Client: The target is a cupin domain-containing protein from Bacteroidota.

Target sequence: MKNYNLQEILDRMDKKPLNKEVFCTTDHLKAQVMHLEAGNTIPPCKMDNDVLFYFLTGEGTITVDNETIRIISGDCVVVPHQAESRSIHAETDLEILAVQGLK

Starting nanobody, numbered sequentially like the target: QVQLQESGGGLVQAGGSLRLSCAASGRTFSIFEMGWFRQAPGTEREFVAAIVWSSGNTYYADSVKGRFTISIDKAKNTVYLQMNSLKPEDTAVYYCAALNPFSFSDGWDYWGQGTQVTVSS

Here is the predicted structure of the unmutated complex.
């Protein structure tokens, strides 16, 4: 059994436009926390696995292919591996849990 | 995957200038940030400068502020490091690095092979 306090990890991160830390890797999943400074955008990219994004704090938008939705704290967005792109824009500072499923 | 190739290193006298280039290829559309690091013999690799692709915001180590300038050419997927007022202490292998937020790795995700800069007195 592995236990992680995500807020402790986020609190010790250096604050910069984007920071991230992988805190868990198993045979079947990989998890990181991310801090994205307000006004910054993670550019569109493709990923080979399904990814769950849980927005711990903040507000912004997520775009998957041609669909954009607003996100707020507590939103959970699952992006399937079939999606051609995903991007995230921070209106406020965002703190994000990202979990990638591995085969 | 992203491949990085540095160029522009060489021998220069103290007080001189060099411009380093780093060309990125592969899945470059997902790059958030690029930067330069350096490593002198017997030391750990140290941060030099970085630039955020989308905003153009720049960051510098204190030891190079005012002397080095990082810039990008998005059309060529290339980052530059203009190094002025070079000192013998700047002698090192300079590495280009790129950050991809979705690679799920710590720190900087892609690295070049390095280019040697030697500053003689």

Consultant: Every structure and binding effect here is a model's prediction, not an experimental finding.

Client: In the binder's CDR3, Phe104 lies against target Lys30 to Gln32, Met47 and Ala98 to Gln100, while Ser105 and Asp109 engage target Lys20. Does binding survive Phe104→Leu/Ser105→Thr/Asp109→Phe intact?

Consultant: No, it is predicted to weaken greatly, and no reliable pose emerges. Losing both the ring at 104 and Asp109's salt bridge could explain that, but this trial cannot separate the mutations.

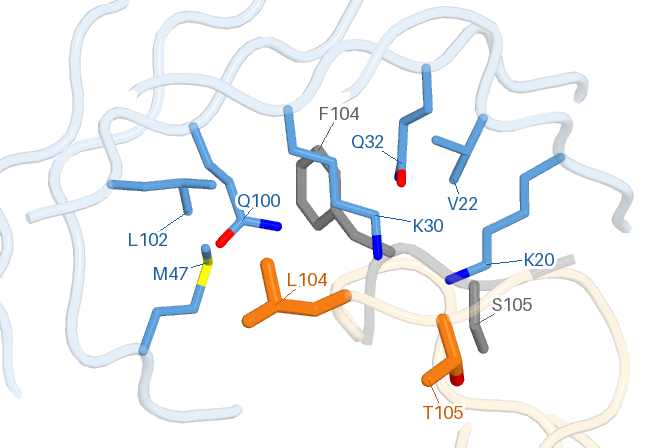
Phe104→Leu/Ser105→Thr near target Lys20, Gln32 and Met47, with old side chains gray, new ones orange and target residues blue. Here and below, any dashes link polar atoms that lie close in one sampled model; some don't hold up in repeat predictions, and the text doesn't count them.

Client: Characterise the binding outcome of Phe104→Tyr alone, at that same patch around target Gln32 and Met47.

Consultant: Impaired binding is predicted, with the binder's placement uncertain. Tyrosine adds only a hydroxyl, so the site may lack room or a polar partner at the ring's tip.

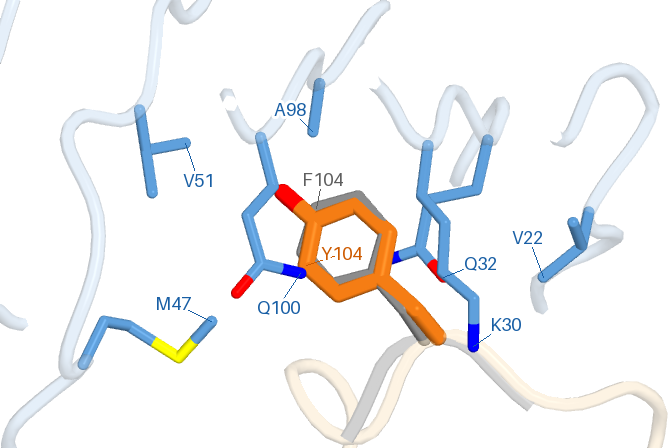
Phe104→Tyr among target Gln32, Met47, Val51 and Ala98.

Client: Binder Phe104 also hydrogen-bonds through its backbone to target Lys30. If the Phe104→Met variant were made, would it lose grip?

Consultant: Yes, its modelled grip would loosen. Methionine keeps that bond and still meets target Gln32, Ala98 and Gln100, but loses Ala31, Met47 and Val99. A flexible chain probably fills this site less well than a flat ring.

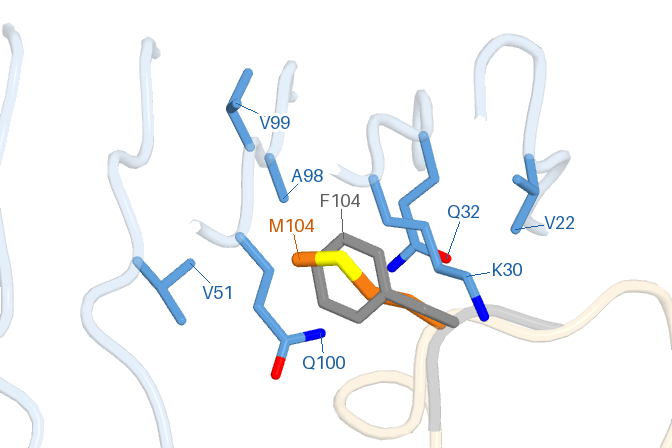
Phe104→Met beside target Lys30, Gln32, Ala98 and Gln100.

Client: Binder Asp106 hydrogen-bonds to the backbone of target Val22. What does Asp106→Ser do to affinity?

Consultant: It raises predicted affinity, so this design becomes the template for further mutations. Serine keeps the bond, and binder Gly107 gains a backbone-to-backbone hydrogen bond with target Lys20, although some packing elsewhere is lost. A small, neutral side chain may let the loop settle along the target strand.

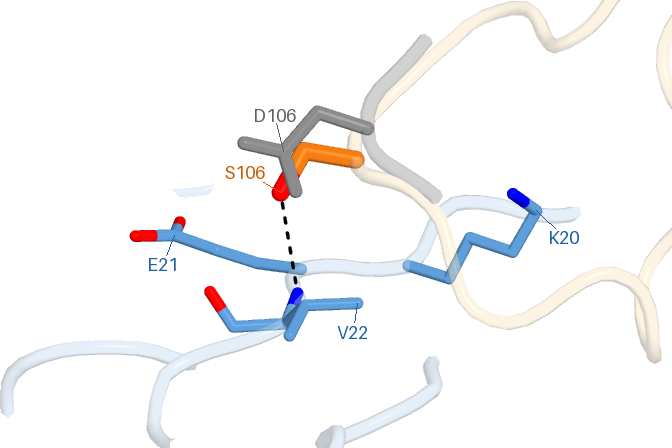
Asp106→Ser alongside target Lys20, Glu21 and Val22.

Client: In this template, Phe104 still rests on target Lys30, Gln32, Met47 and Ala98 to Gln100. Is binding preserved with Phe104→Glu?

Consultant: No, computed binding is sharply reduced, with no dependable pose. Partly burying a charge where a nonpolar ring sat is probably costly, even with target Lys30 nearby.

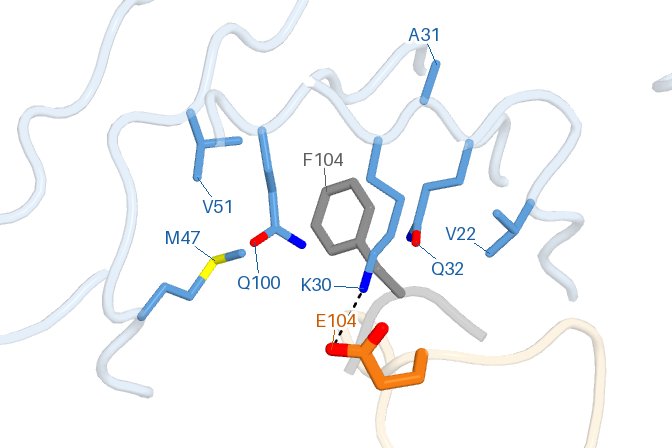
Phe104→Glu near target Lys30, Gln32 and Met47.

Client: With Ser106 in place and the ring on that same patch, does binding survive Phe104→Tyr intact?

Consultant: No, the prediction is far weaker binding, and the placement is again unresolved. Ser106 apparently does nothing to accommodate the extra hydroxyl.

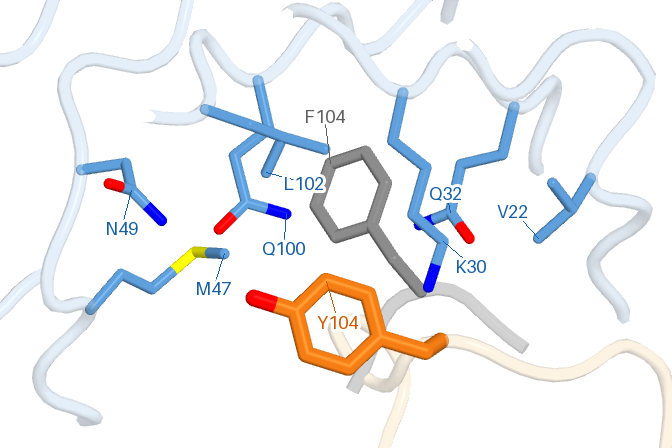
Phe104→Tyr beside target Gln32, Met47, Asn49 and Gln100.

Client: Binder Val52 touches target Pro17, Leu99 touches target Leu18 and Lys20, and Gly107 bonds to that lysine's backbone. Characterise the outcome of Val52→Leu/Leu99→Met/Gly107→His.

Consultant: Severely impaired binding is expected. Leu52 and Met99 keep their partners, while His107 trades target Lys20 for Asn19, and the hydrogen bonds from binder Ser105 and Ser106 disappear. The loop may be pushed out of register, though no mutation can be blamed individually.

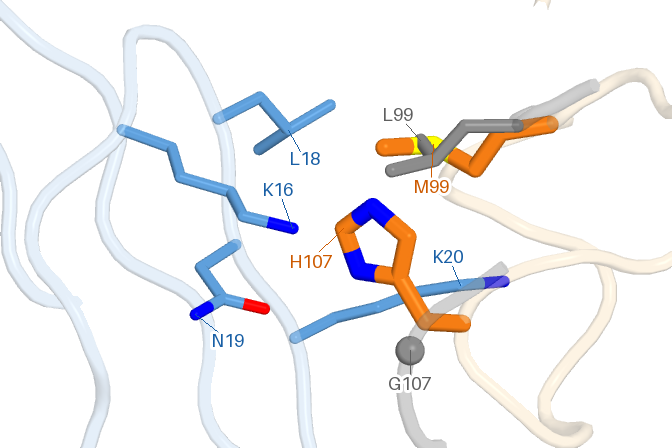
Gly107→His/Leu99→Met near target Leu18, Asn19 and Lys20.

Client: In CDR1, Phe32 nestles among target Pro17, Leu18, Leu36, Asn40 and Thr41. Would a Phe32→Lys variant lose grip?

Consultant: Yes, its predicted grip would loosen drastically, leaving no trustworthy pose. This largely nonpolar patch probably suits a broad ring much better than a charged chain.

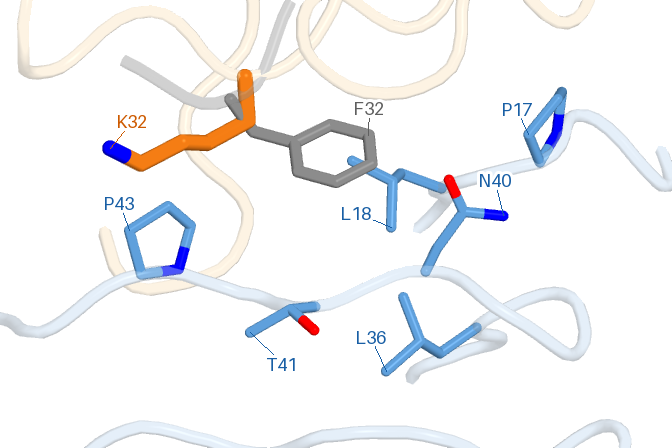
Phe32→Lys among target Pro17, Leu18, Leu36 and Pro43.

Client: Binder Phe29 grazes target Pro44, Asn57 has no stable contact, and Phe102 sits against target Met34, Ile42, Cys45, Met47, Phe53 and Arg86. What does Phe29→Ser/Asn57→Ser/Phe102→Tyr do to affinity?

Consultant: It raises computed affinity, and all three enter the template. Tyr102 leaves target Met34 and Phe53 but hydrogen-bonds to the backbones of Pro43 and Arg86. The new serines make little or no contact, while binder Ser30 and Phe32 gain packing and Glu33 forms a salt bridge with target Lys16. The added polar contacts may help, but the credit belongs to the set.

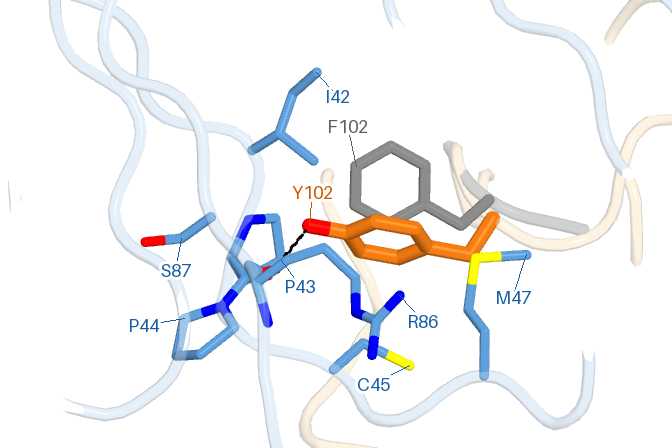
Phe102→Tyr beside target Ile42, Pro43, Cys45 and Arg86.

Client: Binder Ser30 now touches target Cys45, Asn100 brushes target Lys20, and Ser106 bonds to target Val22. Is binding preserved with Ser30→Arg/Asn100→Gly/Ser106→Pro?

Consultant: No, predicted binding falls steeply, and the new contacts cannot be read reliably. Proline lacks serine's hydrogen-bond donors, glycine may slacken the loop, and arginine may crowd the interface. Any of these could contribute.

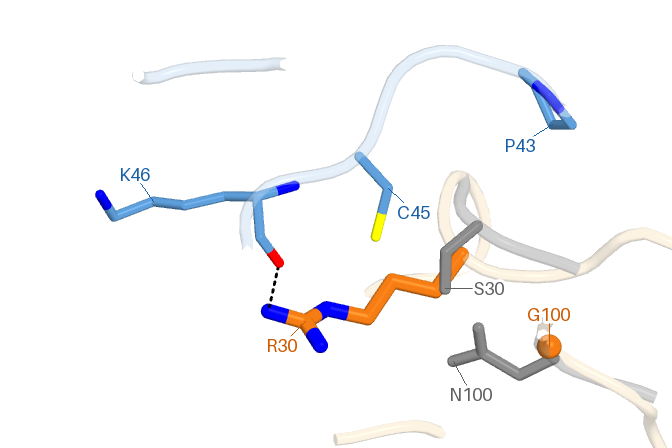
Ser30→Arg/Asn100→Gly with target Pro43, Cys45 and Lys46.

Client: Binder Tyr102 bonds to target Pro43 and Arg86, Ser106 to target Val22, and Trp108 just reaches target Lys16. Does binding survive Tyr102→Phe/Ser106→Gly/Trp108→Thr intact?

Consultant: No, it weakens greatly in the model. Phe102 recovers its earlier packing without the hydroxyl's bonds, Gly106 hardly meets target Val22, and Thr108 has no lasting contact. Binder Gly107 also loses a bond to target Lys20. Despite new bonds to that lysine from binder Asn100 and Ser103, the loop may be less well anchored.

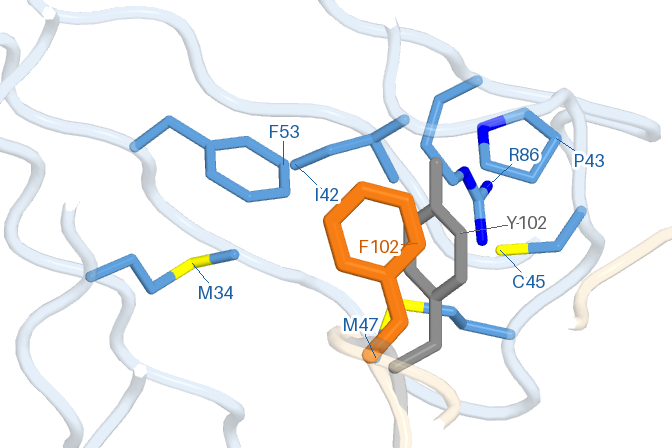
Tyr102→Phe among target Met34, Ile42, Phe53 and Arg86.

Client: Ser57, in CDR2, has no consistent partner on the target. Characterise the outcome of the reversal Ser57→Asn.

Consultant: Impaired binding is predicted. Asparagine finds no partner either. Binder Tyr59 loses its packing against target Lys16, but the contacts at 57 don't explain the result.

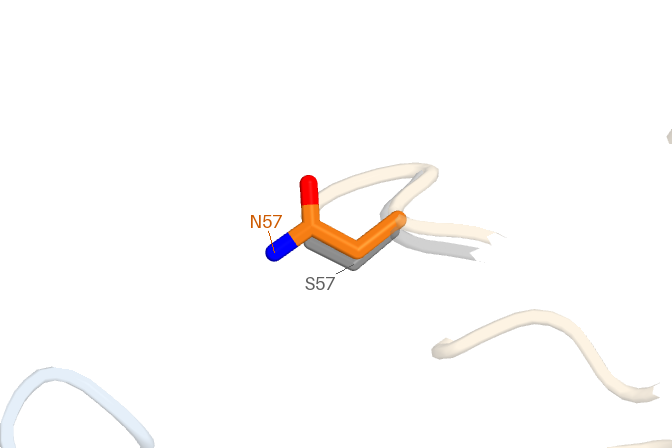
Ser57→Asn, with no target residue close enough to draw.

Client: Binder Val52 touches target Pro17, while Tyr102 and Phe104 fill neighbouring sites around target Met47. Would a Val52→Ile/Tyr102→Gly/Phe104→Asp variant lose grip?

Consultant: Yes, its computed grip would loosen severely, with no convincing pose. Removing both rings and adding a charge probably strips away the core packing, though the individual effects are unknown.

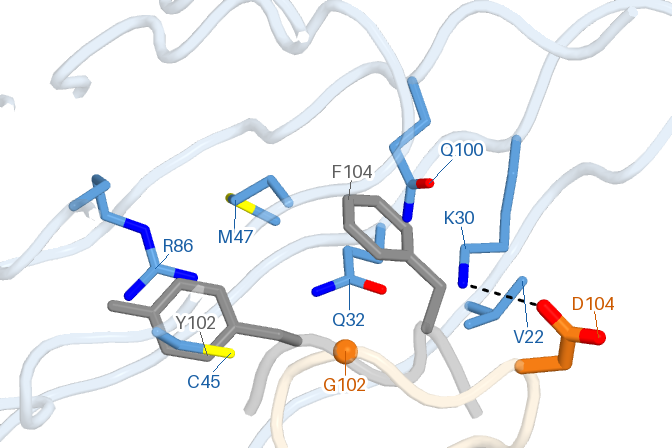
Phe104→Asp/Tyr102→Gly near target Gln32, Cys45, Met47 and Arg86.

Client: Besides its hydrogen bonds, binder Tyr102 presses against target Ile42, Pro43, Cys45, Met47 and Arg86. What does Tyr102→Met do to affinity?

Consultant: It raises predicted affinity, and Met102 joins the template. It keeps target Ile42, Cys45 and Met47 and reaches Met34 and Phe53. Binder Pro101 gains target Pro43, and binder Ser103 bonds to target Lys20. A flexible nonpolar chain may fit this pocket well enough to outweigh losing tyrosine's bonds and Glu33's salt bridge.

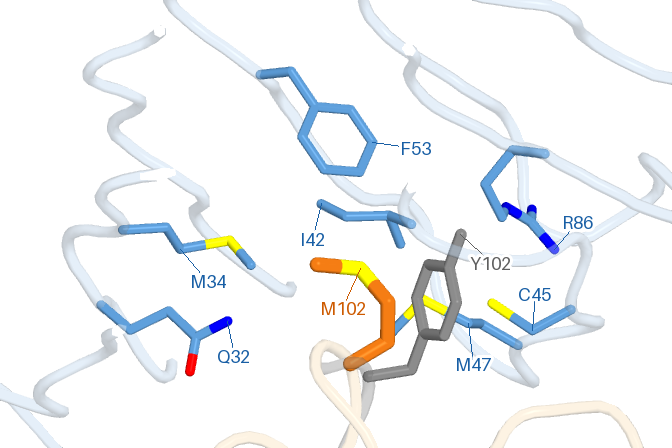
Tyr102→Met among target Met34, Ile42, Met47 and Phe53.

Client: Binder Glu33 now only skims target Lys16, Pro17 and Leu18. Is binding preserved with Glu33→Trp?

Consultant: No, modelled binding is much reduced. Tryptophan lies against those residues and bonds to Leu18's backbone, but binder Pro101 loses target Pro43, and binder Phe104 loses its bond to target Lys30. Added bulk here may lever CDR3 out of position.

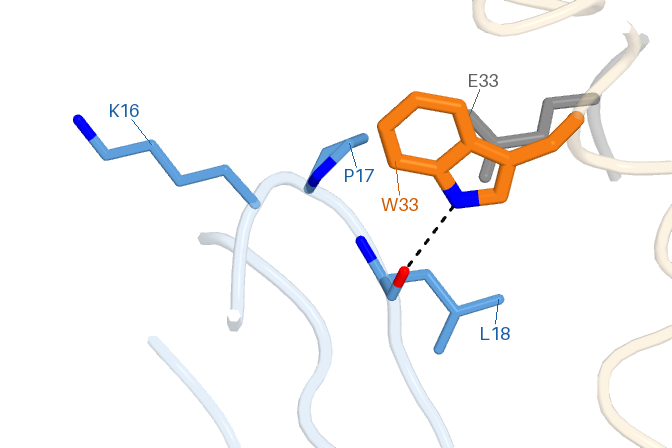
Glu33→Trp beside target Lys16, Pro17 and Leu18.

Client: Binder Ser105 hydrogen-bonds through its backbone to target Lys20. Does binding survive Ser105→Thr intact?

Consultant: Yes, predicted binding is about the same, and the template keeps serine. Threonine retains the backbone bond and adds a side-chain bond to that lysine, which may merely replace bonding to water.

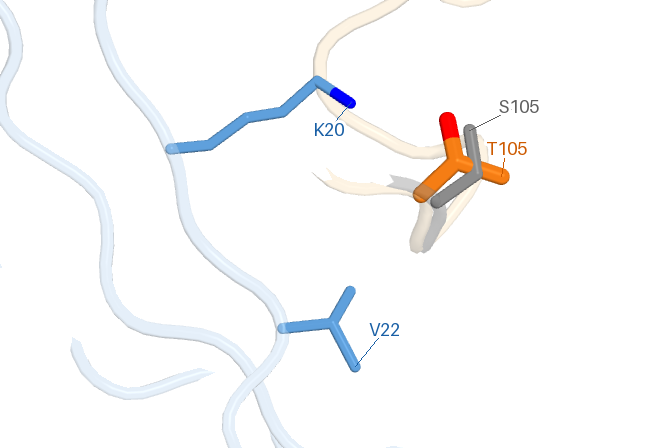
Ser105→Thr near target Lys20 and Val22.

Client: Binder Trp108 makes only glancing contact with target Lys16. Characterise the outcome of Trp108→Glu.

Consultant: Impaired binding is expected. Glutamate also just grazes the lysine, forming no salt bridge, and binder Pro101 loses target Pro43. Tryptophan may support the loop's shape, as its direct contacts explain little.

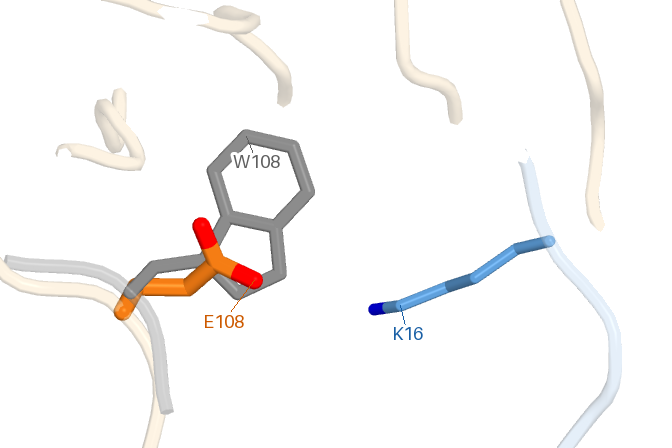
Trp108→Glu near target Lys16.

Client: Binder Ser57 still sits clear of the target. Would Ser57→Asn cost the Met102 template any grip?

Consultant: No, its modelled grip stays about the same, and serine is kept. Asparagine again makes no stable contact, so the earlier penalty may depend on the surrounding design.

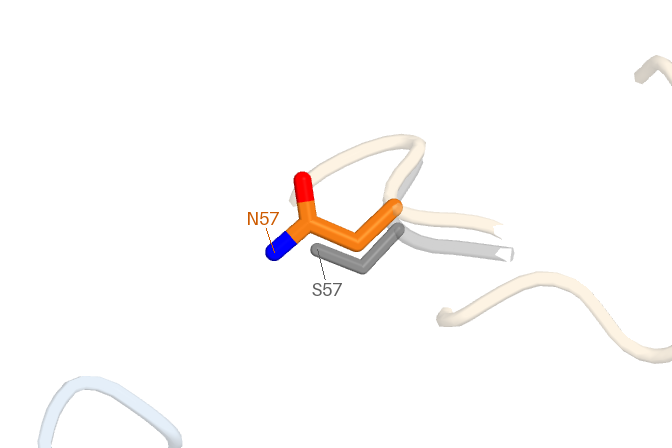
Ser57→Asn, with no target residue within drawing range.

Client: Binder Leu99 leans on target Lys20, Asn100 brushes it, and Trp108 grazes target Lys16. What does Leu99→Asp/Asn100→Asp/Trp108→Leu do to affinity?

Consultant: It lowers predicted affinity. Target Lys20 gains a salt bridge from Asp99 and a backbone bond from Asp100, but loses its bond from binder Ser105. Leu108 has no steady partner, and binder Pro101 slips off target Pro43. The new charges may not repay their desolvation, or losing Trp108 may matter.

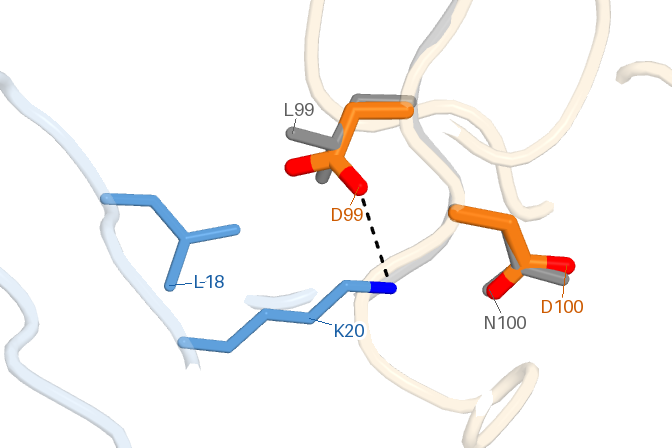
Leu99→Asp/Asn100→Asp beside target Leu18 and Lys20.

Client: Which design comes out best overall?

Consultant: The template carrying Phe29→Ser/Asn57→Ser/Phe102→Met/Asp106→Ser. It is predicted to bind far better than the starting nanobody, with a confidently modelled interface.

Final sequence: QVQLQESGGGLVQAGGSLRLSCAASGRTSSIFEMGWFRQAPGTEREFVAAIVWSSGSTYYADSVKGRFTISIDKAKNTVYLQMNSLKPEDTAVYYCAALNPMSFSSGWDYWGQGTQVTVSS

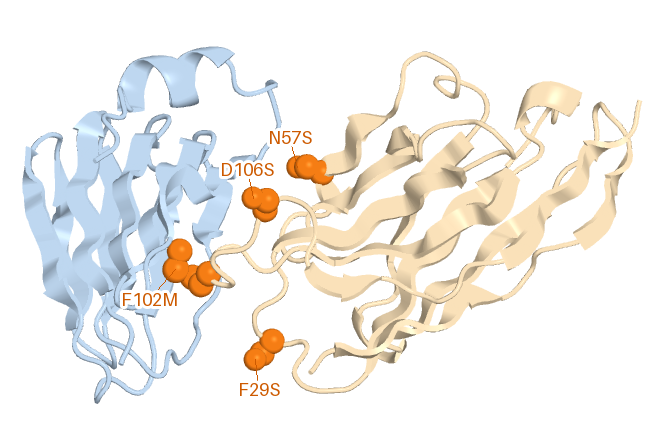
The whole final complex, with the target pale blue, the binder pale orange and side chains that differ from the start as orange spheres.

Client: What does this target want from a binder?

Consultant: The predictions favor nonpolar anchors. Binder position 104 prefers phenylalanine, against target Gln32, Met47 and Ala98 to Gln100. Position 102 accepts aromatic rings, but methionine does better than tyrosine in the pocket lined by target Met34, Ile42 and Phe53. Binder Phe32 and Pro101 cover the surface around target Leu18 and Pro43, while binder Val52 and Tyr59 rest on target Pro17.

They also favor a CDR3 that runs closely along the target strand from Lys20 to Val22, with a small, neutral serine at 106, and with binder Leu99, Ser103, Ser105 and Asp109 gathered around the lysine. Threonine is tolerated at 105, and Trp108 is worth keeping, as perhaps is Gly107.

They disfavor tyrosine, methionine or an acid at 104, lysine at 32 and tryptophan's bulk at 33. Extra contacts at the rim appear to be a poor trade when they unsettle CDR3.